User: The target is the stress-response A/B barrel domain-containing protein from Talaromyces sect. Islandici, and the binder is an 88-residue minibinder.
Target sequence: MPIYHIVLFKLKEGAASEDKLKELATQAKGLIGTVPGLISLEANKPLASTAAAAQGYNAGLVAVLENEEALAGYTEKANNPTATKWREELVTESLVYDLVA
Starting binder, the first baseline: GRPPTKRELERIKEVAEENYLDSIDIIENDPDLDTFSAAIYYFDENGNIDVYFLDFDLEDEEYKEKAIEVLKEAYEEFIEKIDELLNQ

Modelled complex:
Amino acid sequence: MPIYHIVLFKLKEGAASEDKLKELATQAKGLIGTVPGLISLEANKPLASTAAAAQGYNAGLVAVLENEEALAGYTEKANNPTATKWREELVTESLVYDLVA
Amino acid sequence: GRPPTKRELERIKEVAEENYLDSIDIIENDPDLDTFSAAIYYFDENGNIDVYFLDFDLEDEEYKEKAIEVLKEAYEEFIEKIDELLNQ
């Protein structure tokens, strides 16, 4: 049963520059191919036309995992020092929602 | 871990290329970015594909040129290994 791992972030004021978001996306997508069972990952800013409904969340990712074992492996890799520093410096709130398909 | 399959090698080749090109684009086109952490793909001692992150200082054009050179060399080394495995 695939898992859609959804993470939404509220980035600090001024931290949501296009290039910082591209850096996050590049780092997150860099995990593809290194985590067994990580099928795909997308990370970006909200779609502009519906961003008003995002309640202040201004960055997000969706990772598709084959199962819970894959999700655990992804979580371990996603907590690398670079990503941890990025979150500590830029993120004020996060929301994690794991949707089982 | 087991050795990567042909399908896995082909997929990571595409991912690594996209990541490399995105990284180069960021470094070349953002005048306000003073640091950048790039994903570097490699094969570990067990033959598994893994990644580490390398921090670059981008304070001037010389540093940017060096970062691009390092990323290019790392990318080409990884792709060469991928292609070797695909041709077995």
Structures and outcomes alike are computed, not measured: each change's effect is inferred from how a structure prediction model scores the interface.

The first round puts proline in place of Ala39. This residue is in the binder's first strand, where it makes only slight contact with the target's Gly30. Does the binder attach better than before?

Expert: Yes, much better, by prediction, so proline stays and the baseline moves. Pro39 now packs against the target's Thr26, and the binder's Val51 gains contact with Gly30, though Ile12 loses its contact with Gly33. The likely reason is that proline offers more nonpolar surface than alanine while staying compact.

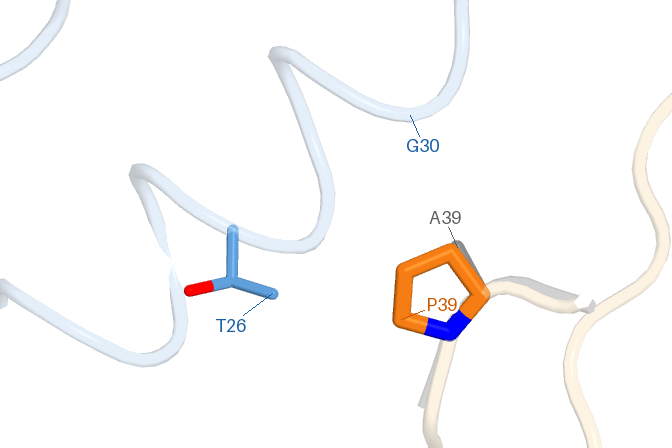
Proline (orange) in place of the binder's Ala39 (gray), with the target's Thr26 and Gly30 in blue. Here and below, any dashes link polar atoms that lie close in one sampled model; the description keeps to bonds found in a majority of the models.

User: Next, leucine in place of Tyr41, also in the first strand. The tyrosine side chain hydrogen-bonds to the backbone of the target's Lys29, Gly30 and Ile32, and packs against Gly30 and Thr34. What does the change do to the strength of the complex?

Expert: It is predicted to weaken it, so Tyr41 stays. Leu41 keeps only light contact with Gly30, Ile32 and Thr34. Leucine is nonpolar and cannot make the side-chain hydrogen bonds that tyrosine makes, which probably accounts for the loss.

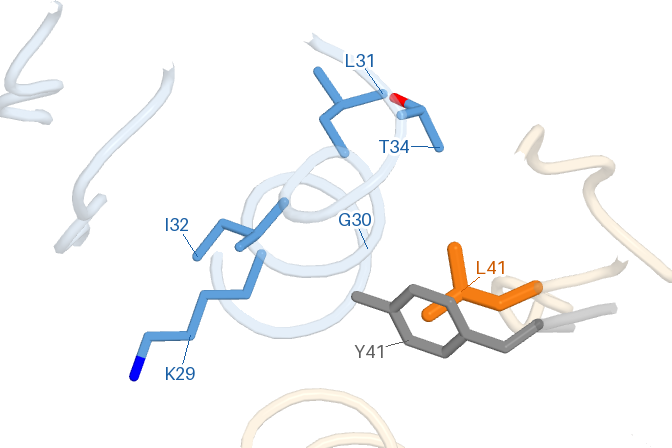
Leucine in place of the binder's Tyr41, near the target's Lys29, Gly30, Leu31, Ile32 and Thr34.

User: Now lysine in place of Pro31, in the loop between the binder's first helix and first strand. The proline just grazes the target's Asp19. Is it correct to say that this variant outperforms the baseline?

Expert: Correct; it is predicted to bind better, and Lys31 joins the baseline. The backbone at position 31 now hydrogen-bonds to Asp19, and the binder's neighboring Asp32 gains a hydrogen bond to Ser17 and contact with Asp19. A positive side chain close to the target's acidic Asp19 is plausibly favorable too, although no salt bridge appears in the model.

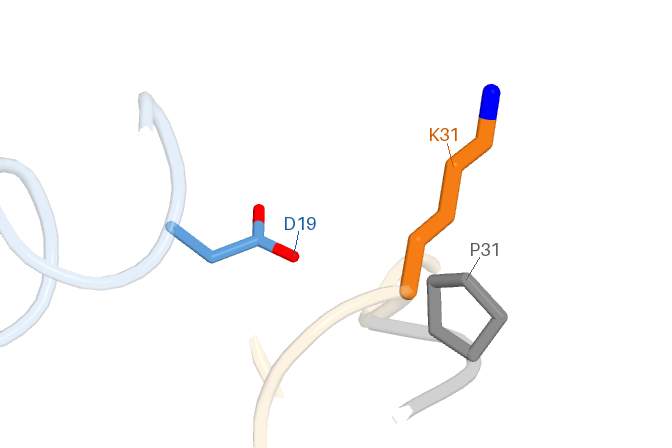
Lysine in place of the binder's Pro31, beside the target's Asp19.

User: The next round has valine in place of Ile26, on the first helix. The isoleucine packs against the target's Lys22 and Thr26. Does the binder attach better with valine?

Expert: No, it is expected to attach less well, and Ile26 is kept. Val26 still reaches Lys22 but loses Thr26. Elsewhere, the binder's Glu18 loses its salt bridge with Lys29, and Asp25 its contact with Lys22. Valine is one carbon shorter, so it probably fills this spot less completely.

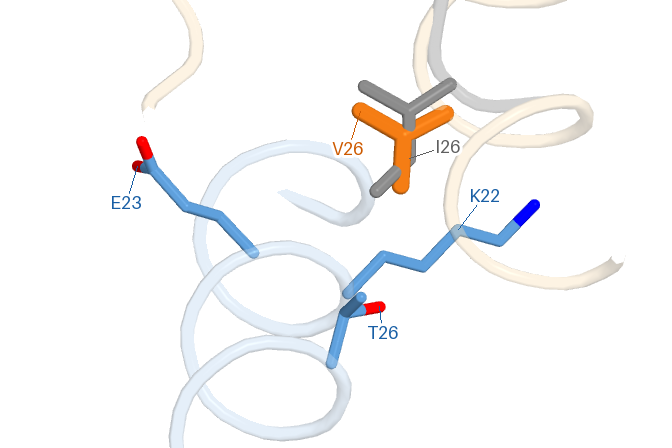
Valine in place of the binder's Ile26, near the target's Lys22, Glu23 and Thr26.

User: Back to position 39: lysine in place of Pro39, which packs against the target's Thr26 and Gly30 in the current baseline. What does that do to the strength of the complex?

Expert: It weakens it greatly, according to the prediction, so Pro39 remains. The model does not place Lys39 with enough confidence to assign it any contacts. A long, charged side chain seems a poor replacement for a compact nonpolar one here.

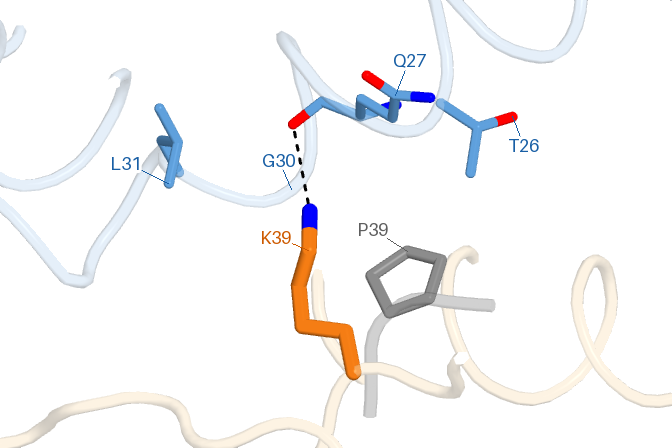
Lysine in place of the binder's Pro39, near the target's Thr26, Gln27, Gly30 and Leu31.

User: Then aspartate in place of Ser37, in the first strand. The serine's backbone hydrogen-bonds to the target's Gln27, and its side chain has no listed contact. Does this variant outperform the baseline?

Expert: It does, by prediction, and Asp37 is carried forward. The backbone hydrogen bond to Gln27 survives, while the new side chain packs against Thr82 and forms a salt bridge with Lys85. Ile12 also regains its contact with Gly33. The attraction between the binder's acid and the target's lysine is the likeliest source of the gain.

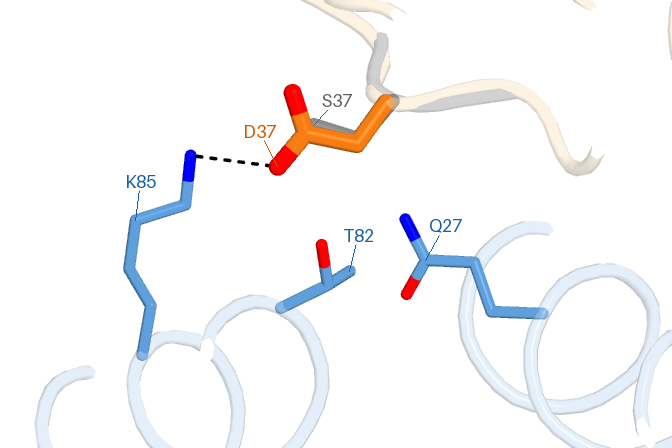
Aspartate in place of the binder's Ser37, near the target's Gln27, Thr82 and Lys85.

User: The following round places asparagine in place of Val15, on the first helix. The valine packs against the target's Ile32. Is the binder better attached afterwards?

Expert: No, less well, the model predicts, so Val15 stays. Asn15 still touches Ile32 and even gains a hydrogen bond to the backbone of Lys29, but Tyr41 loses its own bond to the backbone of Ile32. A polar side chain is probably a weaker partner for the nonpolar Ile32, and the added hydrogen bond does not make up for it.

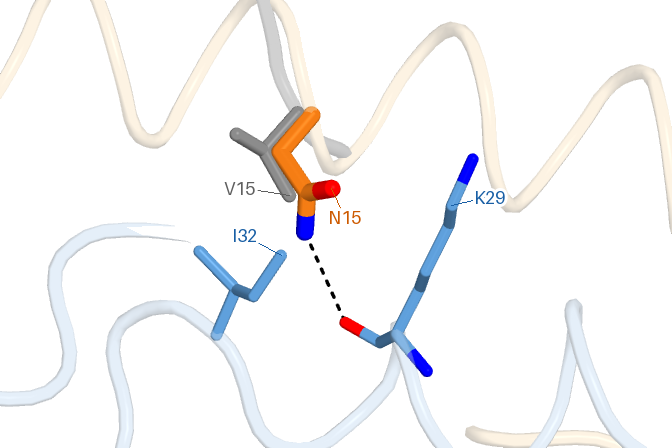
Asparagine in place of the binder's Val15, near the target's Lys29 and Ile32.

User: Next comes arginine in place of Ser23, on the first helix, where the serine lightly touches the target's Thr26. What is the effect on the complex?

Expert: A large predicted weakening; Ser23 is retained. Arg23 has no confidently modelled position, so no new contact can be credited to it. Arginine is far bulkier than serine, and there may be little room for it here.

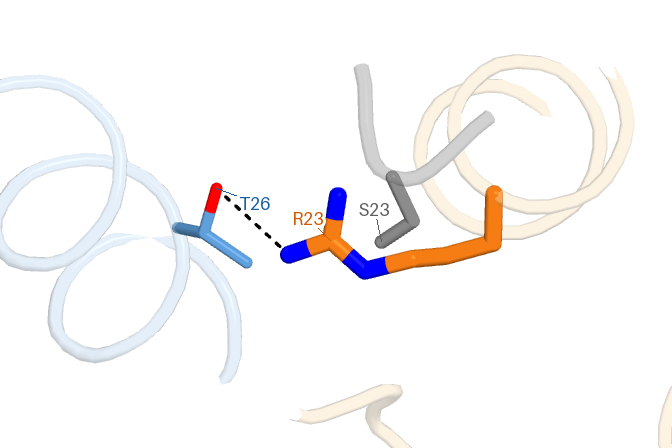
Arginine in place of the binder's Ser23, near the target's Thr26.

User: Now phenylalanine in place of Ile12, on the same helix. The isoleucine packs against the target's Gly33. Would it be correct to say the phenylalanine variant is the stronger binder?

Expert: Incorrect; it is predicted to be much weaker, and Ile12 stays. Phe12 still packs against Gly33, but the binder's Val51 loses its contact with Gly30. That one lost contact hardly explains so large a drop. Phenylalanine's greater size may disturb the fit, but the contacts do not settle it.

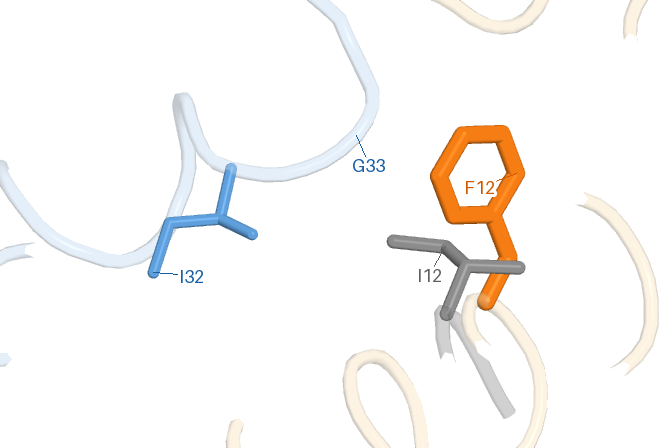
Phenylalanine in place of the binder's Ile12, near the target's Ile32 and Gly33.

User: Position 41 again, this time with methionine in place of Tyr41. The tyrosine still bonds to the backbone of the target's Lys29, Gly30 and Ile32 and packs against Gly30 and Thr34. Does the binder attach better?

Expert: No, far less well, by prediction, and the baseline is unchanged. Met41 makes only faint contact with Gly30 and Ile32. The binder's Ile49 gains contact with Gly33, but Asn19 loses its hydrogen bond to the backbone of Thr26, and Ile26 its packing there. As with leucine, the tyrosine's hydrogen bonds are gone, which likely matters most.

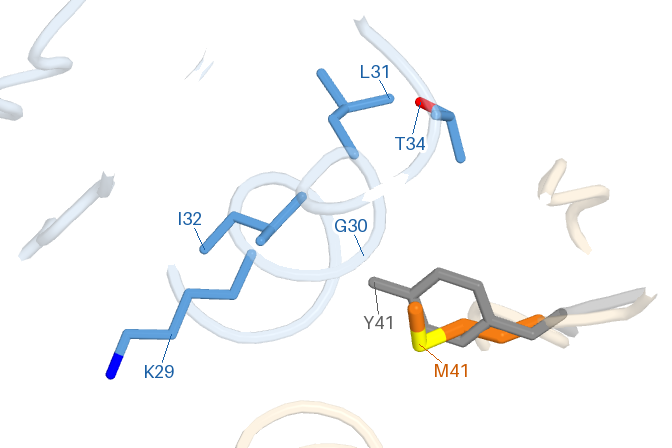
Methionine in place of the binder's Tyr41, near the target's Lys29, Gly30, Leu31, Ile32 and Thr34.

User: Next, alanine in place of Phe36, in the first strand. The phenylalanine packs against the target's Glu23. How does the strength of the complex change?

Expert: It falls sharply in the prediction, so Phe36 stays. Ala36 scarcely reaches Glu23. Asn19 and Ile26 again lose contacts with Thr26, though Asn19 now packs there instead, and the binder's Asp37 comes close to Glu23, acid against acid. The loss of a large side chain is the probable root.

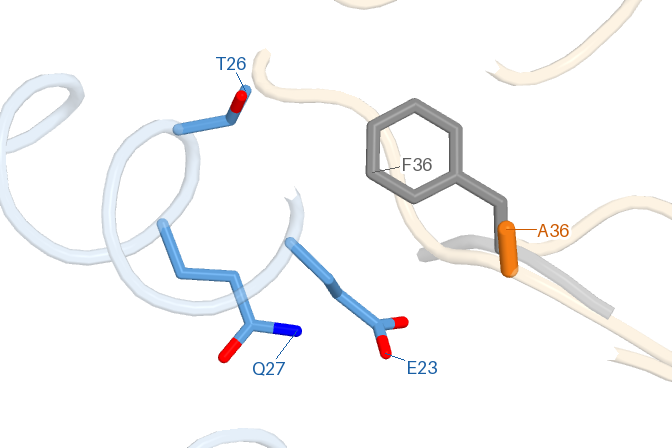
Alanine in place of the binder's Phe36, near the target's Glu23, Thr26 and Gln27.

User: In the next round it is alanine in place of Asp30, in the loop beside Lys31. The aspartate lies close to the target's Asp19, which has the same charge. Does this variant outperform the baseline?

Expert: Yes, it is predicted to bind better, and Ala30 enters the baseline. Ala30 packs against Asp19. Removing a negative charge that faced another negative charge is the likely benefit.

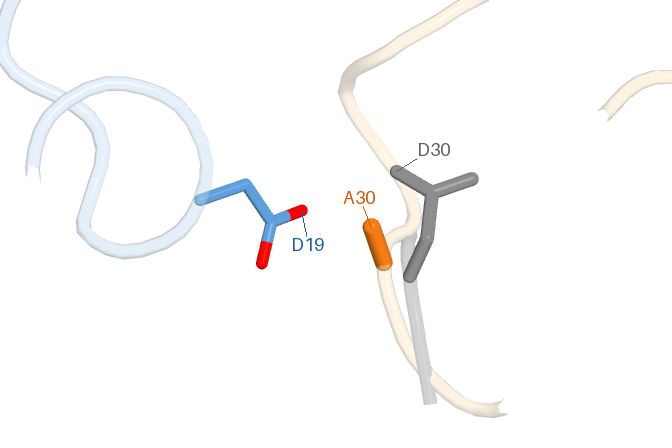
Alanine in place of the binder's Asp30, beside the target's Asp19.

User: Then serine in place of Thr35, at the start of the first strand. The threonine has only slight contact with the target's Glu23 and Lys85. Is the binder better attached with serine?

Expert: About as before, by prediction, so the baseline keeps Thr35. Ser35 has the same slight contacts, and the binder's Asp32 gains a backbone hydrogen bond to Lys20. The two side chains are similar, both small and carrying a hydroxyl, and neither seems to contribute much here.

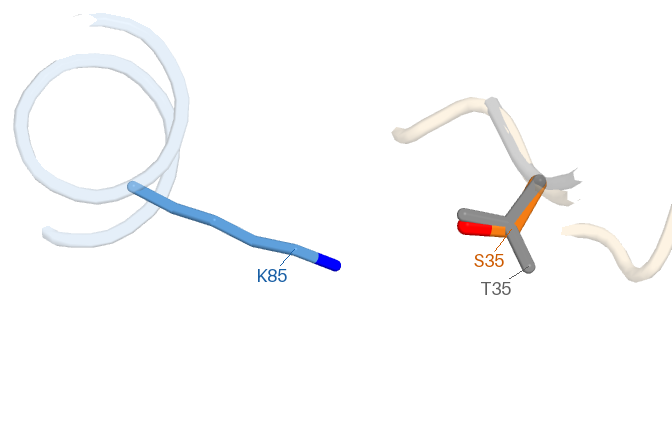
Serine in place of the binder's Thr35, near the target's Lys85.

User: Leucine in place of Phe36 is next. The phenylalanine packs against the target's Glu23, as before. What does leucine do to the complex?

Expert: It is predicted to weaken it, though less drastically than alanine was, and Phe36 remains. Leu36 only brushes Glu23, and Ile26 loses its contact with Thr26. Leucine is nonpolar but smaller than phenylalanine and not aromatic, so it probably covers less of the target.

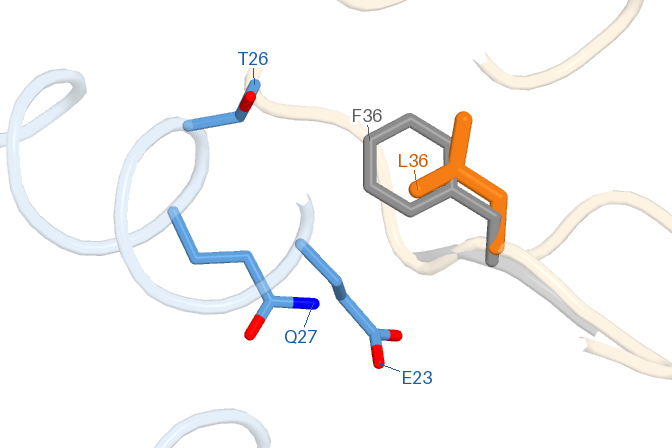
Leucine in place of the binder's Phe36, near the target's Glu23, Thr26 and Gln27.

User: Now aspartate in place of Pro39, which packs against the target's Thr26 and Gly30. Is this variant ahead of the baseline?

Expert: No, it is predicted to be far behind, and Pro39 stays. Asp39 has only marginal contact with Thr26, Gln27 and Gly30. Asp37 gains a backbone hydrogen bond to Glu23, but the binder's Asp22 and Asp25 both lose their salt bridges with Lys22. With lysine also predicted to do badly here, a charge of either sign appears unsuited to this spot.

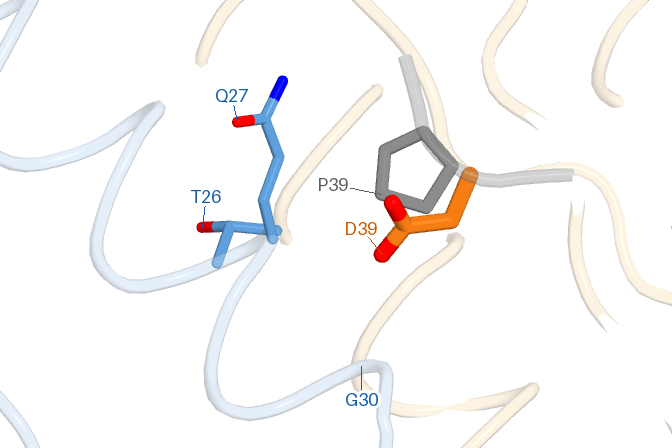
Aspartate in place of the binder's Pro39, near the target's Thr26, Gln27 and Gly30.

User: Next, serine in place of Asp22, on the first helix. The aspartate packs against the target's Lys22 and forms a salt bridge with it. Does the binder attach better with serine?

Expert: About as before, the model suggests, so Asp22 is kept. Ser22 gives up the salt bridge but hydrogen-bonds to Thr26 and packs against it. One polar contact seems to replace the other at little net cost.

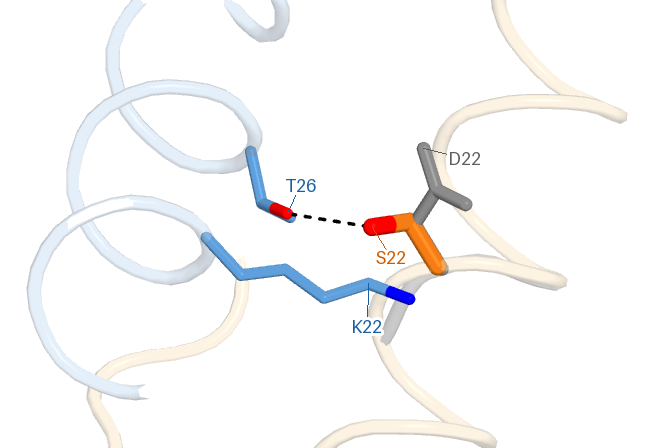
Serine in place of the binder's Asp22, near the target's Lys22 and Thr26.

User: Which design is the overall best, then?

Expert: The baseline as it now stands, with Ala30, Lys31, Asp37 and Pro39. It is predicted to bind far better than the starting design.
Final binder: GRPPTKRELERIKEVAEENYLDSIDIIENAKDLDTFDAPIYYFDENGNIDVYFLDFDLEDEEYKEKAIEVLKEAYEEFIEKIDELLNQ

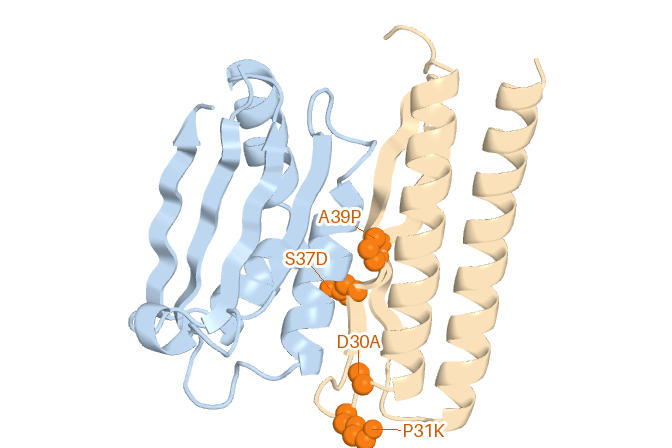
The whole final complex, with the target in pale blue, the binder in pale orange and the side chains that differ from the start as orange spheres.

User: What does this target want from a binder?

Expert: The predictions favor a first strand with a distinct job at each position. Position 41 needs tyrosine, which both packs and hydrogen-bonds to the backbone of the target's Lys29, Gly30 and Ile32; leucine and methionine both fall short. Position 36 needs the bulk of phenylalanine over Glu23. Position 39 needs a compact nonpolar residue against Thr26 and Gly30: proline is the best of those tried, and lysine and aspartate are to be avoided. Position 37 suits an acid that can pair with Lys85.

On the first helix, the nonpolar residues Ile12, Val15 and Ile26 are best left alone, since each replacement tried is predicted to hurt. Position 23 should not carry arginine. Position 22 is more forgiving, accepting aspartate or serine, and so is position 35 at the start of the strand, with threonine or serine.

In the loop, charge near the target's Asp19 matters: avoid an acid at position 30, where alanine does better, and favor lysine over proline at position 31. Other modelled contacts, such as Arg11 with the backbone of Ile39, Asp50 with Lys77, and Phe53 with Gln27, Asn80 and Thr82, were never varied, so their importance remains open.